# Binding a helical patch on a STAS domain

The target, a STAS domain-containing protein from Bacillaceae, poses a problem of mixed chemistry. Its helices expose leucines and valines among charged and polar side chains, so a binder must cover greasy surface while accommodating groups that prefer water.

Target sequence: MPMKLSELKQHFSDKIEENSELLTEILMKEMSQFYNYEFVNEEAKERTTRYFYDLVRMVSEGLKDEDVKEQAFKWGEGIGFYSVENNGDLGNTIKGATVYKNVIWSFIFEEGKKINAEPDDMLHVISEIDHIFNMMVHGFSTAFTSNAEKLLKESRDLYLKISVPIVPITQKLAVLPLIGEINEMRSETLIVDTLDTCVNKRLETLVIDLSGVVEVDLIGIEVLFKLLRSLNLLGVKPVITGMRGEISKTFVNLGINLENIAIHSNLEQALKELEFF

Starting binder, a helical miniprotein of 92 residues: GIMGIIMEAFNIIKNMMEAFLRQVKKIKEDAKKNGETEEEMLQKIRELYPILQELGRNVIRRTFRNNGYILTEQEVEDLLEMLLKEIFKILL

This is the structural model for those sequences.
Amino acid sequence: MPMKLSELKQHFSDKIEENSELLTEILMKEMSQFYNYEFVNEEAKERTTRYFYDLVRMVSEGLKDEDVKEQAFKWGEGIGFYSVENNGDLGNTIKGATVYKNVIWSFIFEEGKKINAEPDDMLHVISEIDHIFNMMVHGFSTAFTSNAEKLLKESRDLYLKISVPIVPITQKLAVLPLIGEINEMRSETLIVDTLDTCVNKRLETLVIDLSGVVEVDLIGIEVLFKLLRSLNLLGVKPVITGMRGEISKTFVNLGINLENIAIHSNLEQALKELEFF
Amino acid sequence: GIMGIIMEAFNIIKNMMEAFLRQVKKIKEDAKKNGETEEEMLQKIRELYPILQELGRNVIRRTFRNNGYILTEQEVEDLLEMLLKEIFKILL
Repeated sequence: MPMKLSELKQHFSDKIEENSELLTEILMKEMSQFYNYEFVNEEAKERTTRYFYDLVRMVSEGLKDEDVKEQAFKWGEGIGFYSVENNGDLGNTIKGATVYKNVIWSFIFEEGKKINAEPDDMLHVISEIDHIFNMMVHGFSTAFTSNAEKLLKESRDLYLKISVPIVPITQKLAVLPLIGEINEMRSETLIVDTLDTCVNKRLETLVIDLSGVVEVDLIGIEVLFKLLRSLNLLGVKPVITGMRGEISKTFVNLGINLENIAIHSNLEQALKELEFF
Repeated sequence: GIMGIIMEAFNIIKNMMEAFLRQVKKIKEDAKKNGETEEEMLQKIRELYPILQELGRNVIRRTFRNNGYILTEQEVEDLLEMLLKEIFKILL
């Protein structure tokens, strides 16, 4: 009386559902022991219970040929975001996956023994469940990757926002080394702080070094043009160095006249022309 | 307070206006040296004023933002007009 594969999957699904509370309790116990923690309050315990109950239900539903891939991904993503917010470690979070896999594997293996399931059929059932678990791992790995990318962008943007260093060379000459991206958020601070410094120090010349600027879009070109116009407005001679050919071409295409602006290939040459030596 | 923020913006714009007026004096001297007509000279000065106004707006926006306030563009314009009027009274 061997079961068909579809009947076997339904049997395991039904057994997991029937034992969902028990499996959830086992998961709660095994995870608490693995990470050596106790719940700080009933709300934390109830939330974690719901997470493990949802995991158990997804395995049961997946065996009924329901597509739970998106659910499993979202479940993992939620765990990942929570872990990130509490300074969790991706590697340590992944280790916990072994614990819940072992609980589910042990249950399936014991149930398969009771009904003398064929080894090839058991492999198929285990493979289907493994795909669900892999989507869960994918979800929380994505949460960590997304958070890391966000933090790197915010750190760079903050650095650029607060770091507009004008380097004095003489009482009348200074260098503005631009590094990184020129964007709309940075534009007002760059323009105002640069001009305020130039006026307060009575600078006659400002060398703008573009060699550290990796990419410049149309917004960045517009910001540069506003800076150049404003320097001239206030009687400060702008000198450009490190400007790539594509940037120069874009200025011309926008109708920006560079005829009265000294341009040099590098900072050393600009300083020589200004008689710094 | 808000008055302190306004005073910070005022001082920055006033210093920039002083630099602008020195540049205007230079434009007048160069016009005489080069034999330019009074209208050619005045046209150059007229073309510079909108640039000064935009710079003033940027000063106001940045100064208030740094102190936790985001102004509407109408509020920026109203404050700019007020500050420029007061600065002209002092410098002229």

All structures and binding effects here are computed, and experiments might show something different. Each design makes one swap in the template, the best binder so far, and is ranked against it.

## 1. Gln23Asn

Gln23, in the binder's first helix, only grazes target Asn232, Leu233 and Gly235. If you make Gln23Asn, predicted binding goes up, and this design becomes the template.

Asn23 hydrogen-bonds to the backbone of target Asn232 and Leu233 and rests against Leu234 and Gly235. The shorter side chain probably places its amide at a better distance from that backbone.

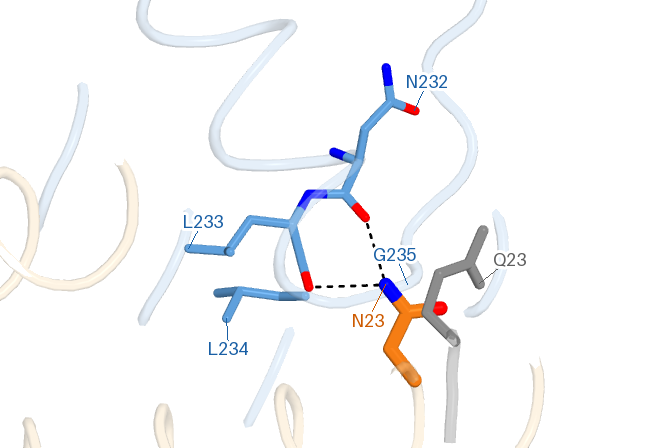
Gln23Asn, with the old side chain gray, the new one orange, and target Asn232, Leu233, Leu234 and Gly235 blue. Throughout, dashed lines are the polar contacts of just the one model drawn; the text follows the consensus of the predictions, so the two can differ.

## 2. Glu81Lys

Glu81, in the binder's third helix, has no lasting contact with the target. Following Glu81Lys, modelled binding is essentially unaltered, and the template stays.

Lysine finds no partner either, which likely explains why reversing the charge matters little.

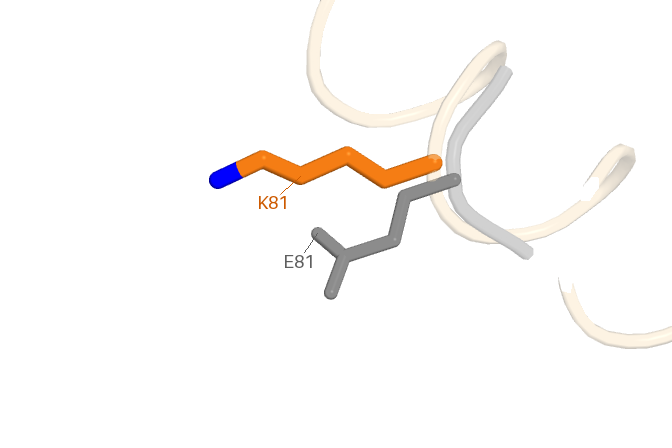
Glu81Lys, with no target residue near enough to draw.

## 3. Ile12His

Ile12, in the binder's first helix, lies against target Asp196. With Ile12His, the predicted interaction is severely undermined, and the swap is dropped.

The binder can no longer be placed reliably. A polar ring may be a poor substitute for isoleucine's branched hydrocarbon.

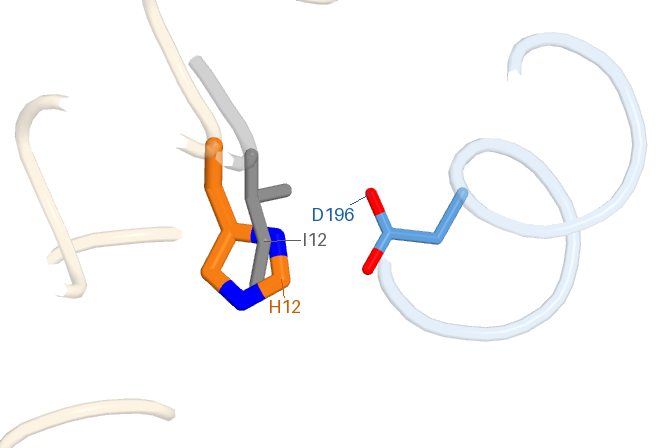
Ile12His beside target Asp196.

## 4. Arg22Trp

Arg22, in the binder's first helix, touches target Arg202 despite their like charges. The Arg22Trp variant is predicted to be far less able to bind, so arginine stays.

No dependable binding arrangement emerges. Any relief from repulsion seems outweighed by losing arginine or adding a bulky ring.

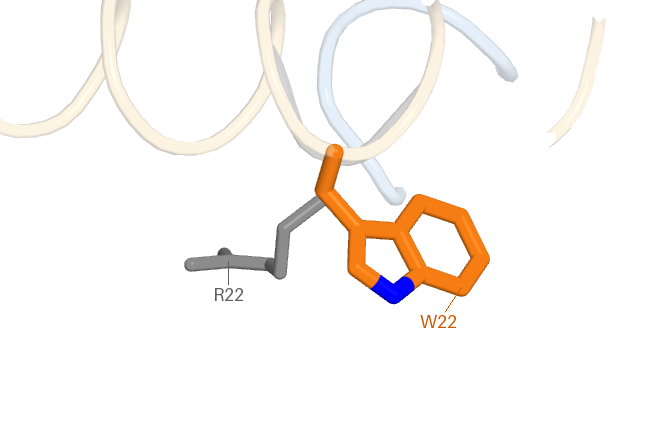
Arg22Trp, with the old binder overlaid on the new pose and no target residue in drawing range.

## 5. Arg22Glu

This swap turns binder Arg22, next to target Arg202, into an acid. Against the template, the computed affinity of Arg22Glu is far lower, and it is set aside.

Opposite charges suggest a salt bridge, yet the binder's placement becomes uncertain. The contacts do not explain the preference for arginine.

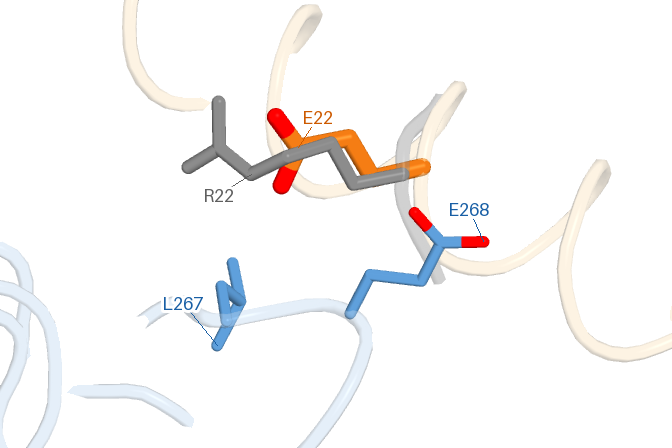
Arg22Glu, with the old binder overlaid on the new pose and target Leu267 and Glu268 drawn.

## 6. Leu52Pro

Leu52, in the binder's second helix, sits against target Leu233. With Leu52Pro in place, the binder is expected to bind much worse, so leucine remains.

The modelled complex is too uncertain to read. Proline lacks a backbone amide hydrogen and probably disrupts the helix, besides removing leucine's hydrophobic reach.

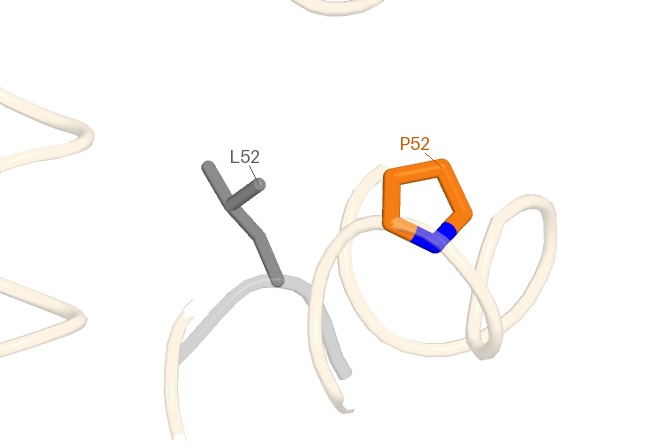
Leu52Pro, with the old binder superimposed on the new pose and no target residue close enough to show.

## 7. Leu48Asp

Leu48, a turn earlier in that binder helix, also touches target Leu233. If you make Leu48Asp, predicted binding rises sharply, and the swap joins Asn23 in the template.

Asp48 still touches target Leu233, while binder Ala19 and Leu55 lose contact with target Leu234. These changes do not explain the gain, though attraction to nearby target Arg229 may contribute.

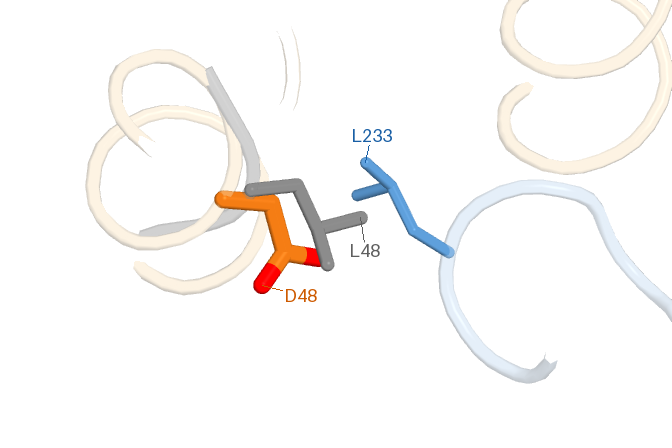
Leu48Asp beside target Leu233.

## 8. Asn15Leu

Asn15, in the binder's first helix, hydrogen-bonds to target Asn200. Following Asn15Leu, modelled binding is reduced, and the swap is not kept.

Leucine merely brushes target Val199 and Asn200. A bulky hydrophobic group may be costly at this polar spot when it gains so little packing.

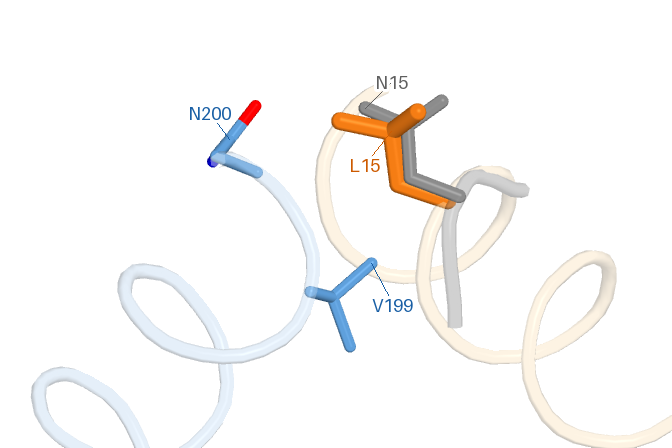
Asn15Leu with target Val199 and Asn200.

## 9. Asn23Leu

Binder Asn23 bonds to the target backbone at Asn232 and Leu233 and touches Leu234 and Gly235. Due to Asn23Leu, the computed interaction is greatly weakened, so asparagine stays.

Leucine contacts target Leu233 and Gly235 but forms no hydrogen bonds. Since the side chains are similar in size, the missing amide is the likely cause.

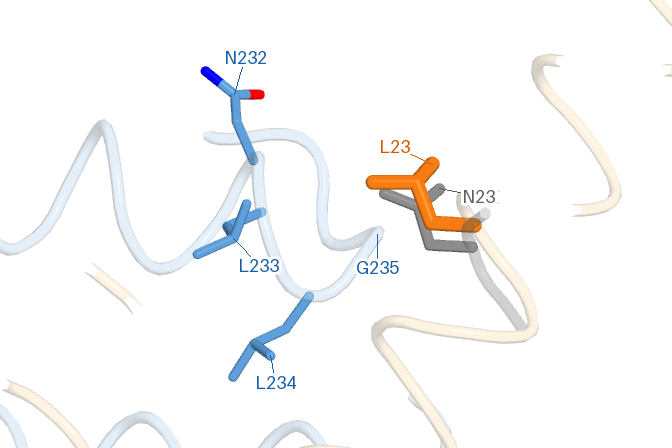
Asn23Leu with target Asn232, Leu233, Leu234 and Gly235.

## 10. Arg22Pro

Here proline replaces binder Arg22, the neighbor of target Arg202. The Arg22Pro variant is predicted to leave the binder much less able to bind, and it is discarded.

No trustworthy pose results. Proline may distort the helix, but tryptophan and glutamate also fare badly, so losing arginine itself may matter.

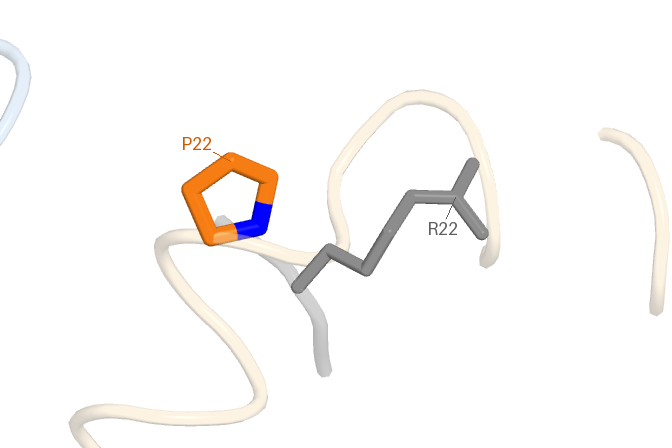
Arg22Pro, with the old binder laid over the new pose and no target residue near enough to draw.

## 11. Arg62Ser

Arg62, in the binder's second helix, forms a salt bridge with target Asp193 and lies along Glu188 and Val192. Arg62Ser has lower predicted affinity than the template and is not adopted.

Serine retains only the contact with target Val192. Losing the charge pair and the long side chain probably accounts for the drop.

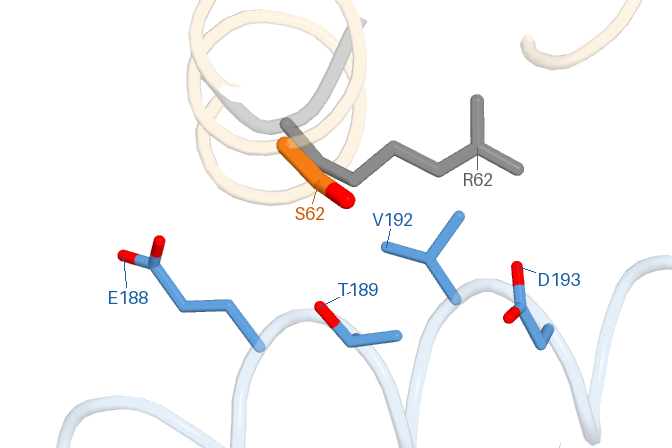
Arg62Ser with target Glu188, Thr189, Val192 and Asp193.

## 12. Ile51Val

Ile51, in the binder's second helix, meets target Arg229 and Leu233. With Ile51Val in place, the binder is expected to bind about as well, and the template is unchanged.

The smaller valine reaches only target Arg229, suggesting that this position's contact with Leu233 is dispensable.

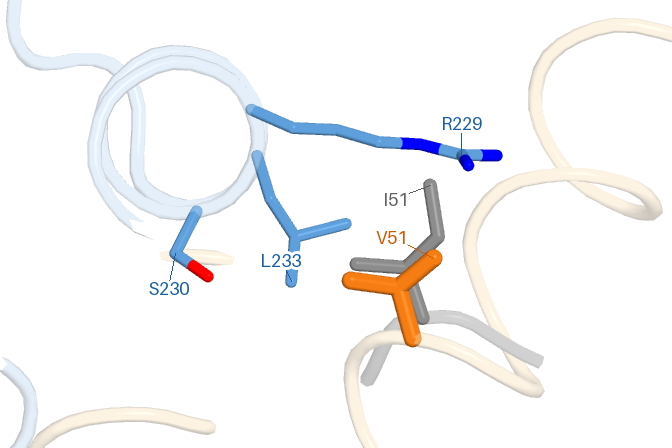
Ile51Val with target Arg229, Ser230 and Leu233.

## 13. Asn15Gly

This swap removes the side chain of binder Asn15, which hydrogen-bonds to target Asn200. If you make Asn15Gly, predicted binding stays roughly put, and the template keeps asparagine.

Glycine loses the bond and only skims target Val199. The bond therefore seems to contribute little, and leucine's penalty here more likely reflects its bulk or greasiness.

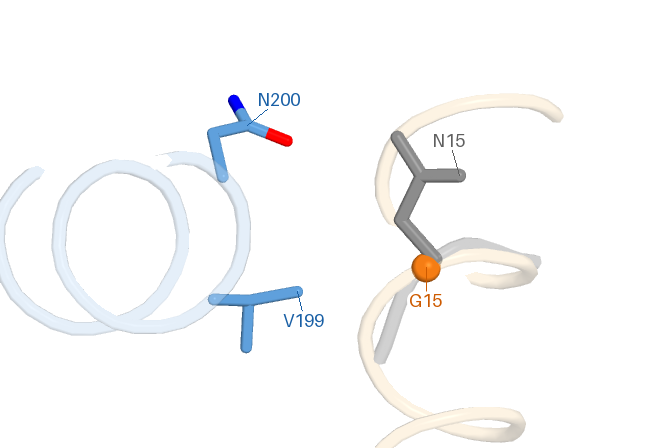
Asn15Gly with target Val199 and Asn200.

## 14. Ala19Met

Ala19, in the binder's first helix, nestles against target Val199. Following Ala19Met, computed binding is reduced, so alanine stays.

Methionine touches target Val199 and Leu234, but binder Asn15 loses its bond to target Asn200, and binder Arg22 no longer rests on target Arg202. The larger side chain may nudge this helix out of position.

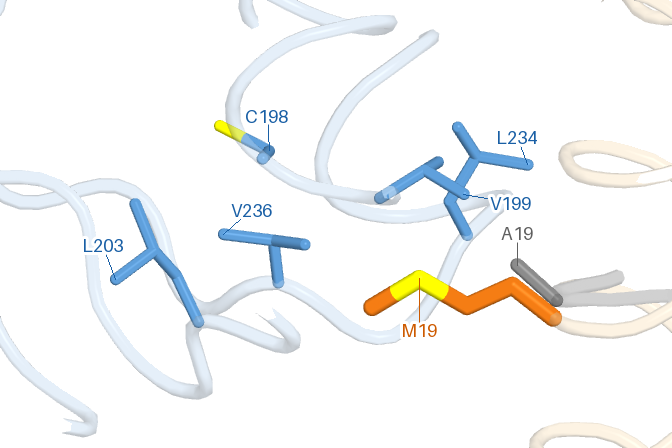
Ala19Met among target Cys198, Val199, Leu203, Leu234 and Val236.

## 15. Asn58Met

Asn58, in the binder's second helix, scarcely reaches target Glu188, Val192 and Lys226. Due to Asn58Met, the predicted interaction is reinforced, and the swap enters the template.

Methionine settles against target Glu188, Ile191 and Lys226. Binder Leu55 gains contact with target Ser230, while binder Met16 loses target Asp196. The flexible, nonpolar Met58 probably fills space between the target's isoleucine and the hydrocarbon stems of its charged neighbors.

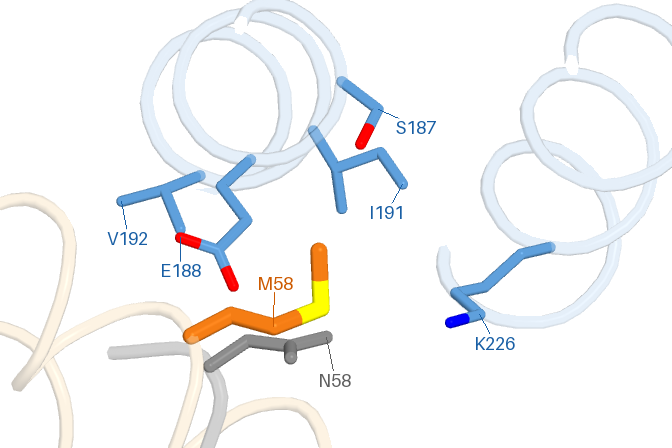
Asn58Met among target Ser187, Glu188, Ile191, Val192 and Lys226.

## 16. Asn23Thr

Threonine now replaces binder Asn23, which bonds to the backbone of target Asn232 and Leu233. The Asn23Thr variant is modelled as less able to bind and is not carried forward.

Threonine bonds instead to the target backbone at Leu233 and Gly235. Binder Ala19 regains target Leu234, but binder Asp48 loses a salt bridge that it makes with target Arg229 in the current template. The altered bonding may seat the binder less favorably.

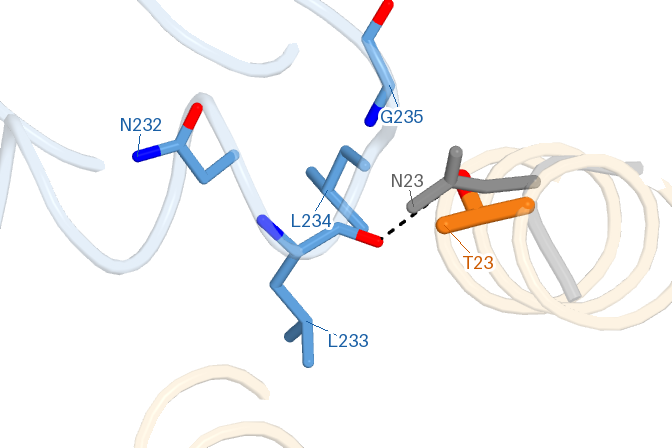
Asn23Thr with target Asn232, Leu233, Leu234 and Gly235.

## 17. Arg62Lys

In the template, binder Arg62 pairs with target Asp193 and touches Val192. Arg62Lys has similar predicted affinity, so the template stands.

Lysine keeps both interactions and also meets target Thr189. Together with the serine result, this suggests that a long, positive side chain is what counts.

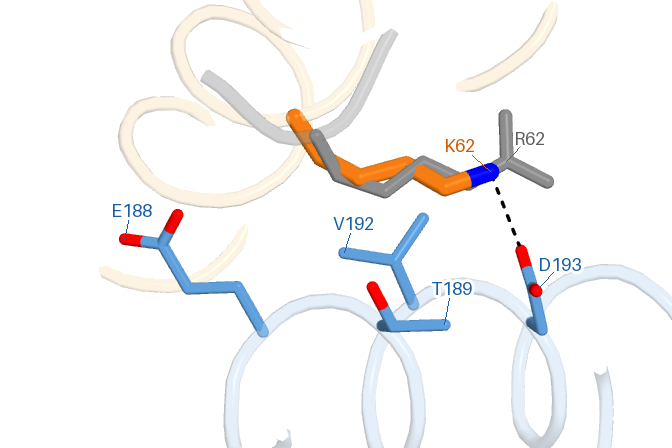
Arg62Lys with target Glu188, Thr189, Val192 and Asp193.

## What this target wants

The best design carries Gln23Asn, Leu48Asp and Asn58Met. It is predicted to bind far better than the start, with a confidently modelled interface.

Final sequence: GIMGIIMEAFNIIKNMMEAFLRNVKKIKEDAKKNGETEEEMLQKIREDYPILQELGRMVIRRTFRNNGYILTEQEVEDLLEMLLKEIFKILL

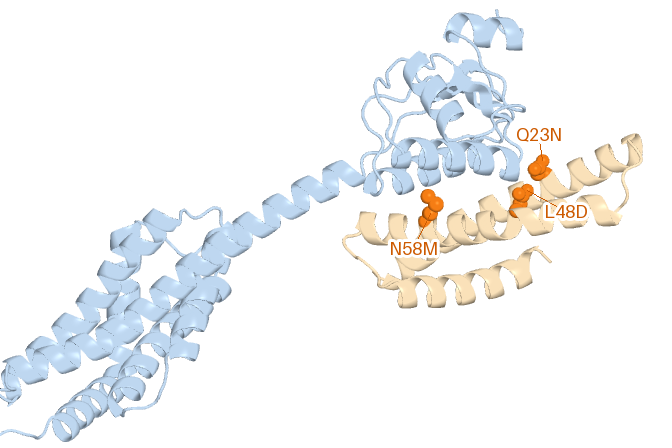
The final complex, with the target pale blue, the binder pale orange, and the side chains changed by Gln23Asn, Leu48Asp and Asn58Met as orange spheres.

On the binder's first helix, the predictions favor asparagine at 23 to bond with the target backbone, isoleucine at 12, a small residue at 19 and arginine at 22. Binder Met16, Phe20, Leu55 and Val59 cover target leucines and valine in the model, although no swap tests them.

On the second helix, they favor leucine at 52 against target Leu233, methionine at 58 against target Ile191, aspartate at 48 near target Arg229, and arginine or lysine at 62 opposite target Asp193. Binder Arg61 and Arg65, also untested, pair with target Glu188.

The predictions tolerate glycine at binder position 15, valine at 51 and lysine at 81. They argue against proline at the helical positions 22 and 52, tryptophan or glutamate at 22, histidine at 12, larger hydrophobic groups at 15 and 19, serine at 62, and giving up the short amide at 23.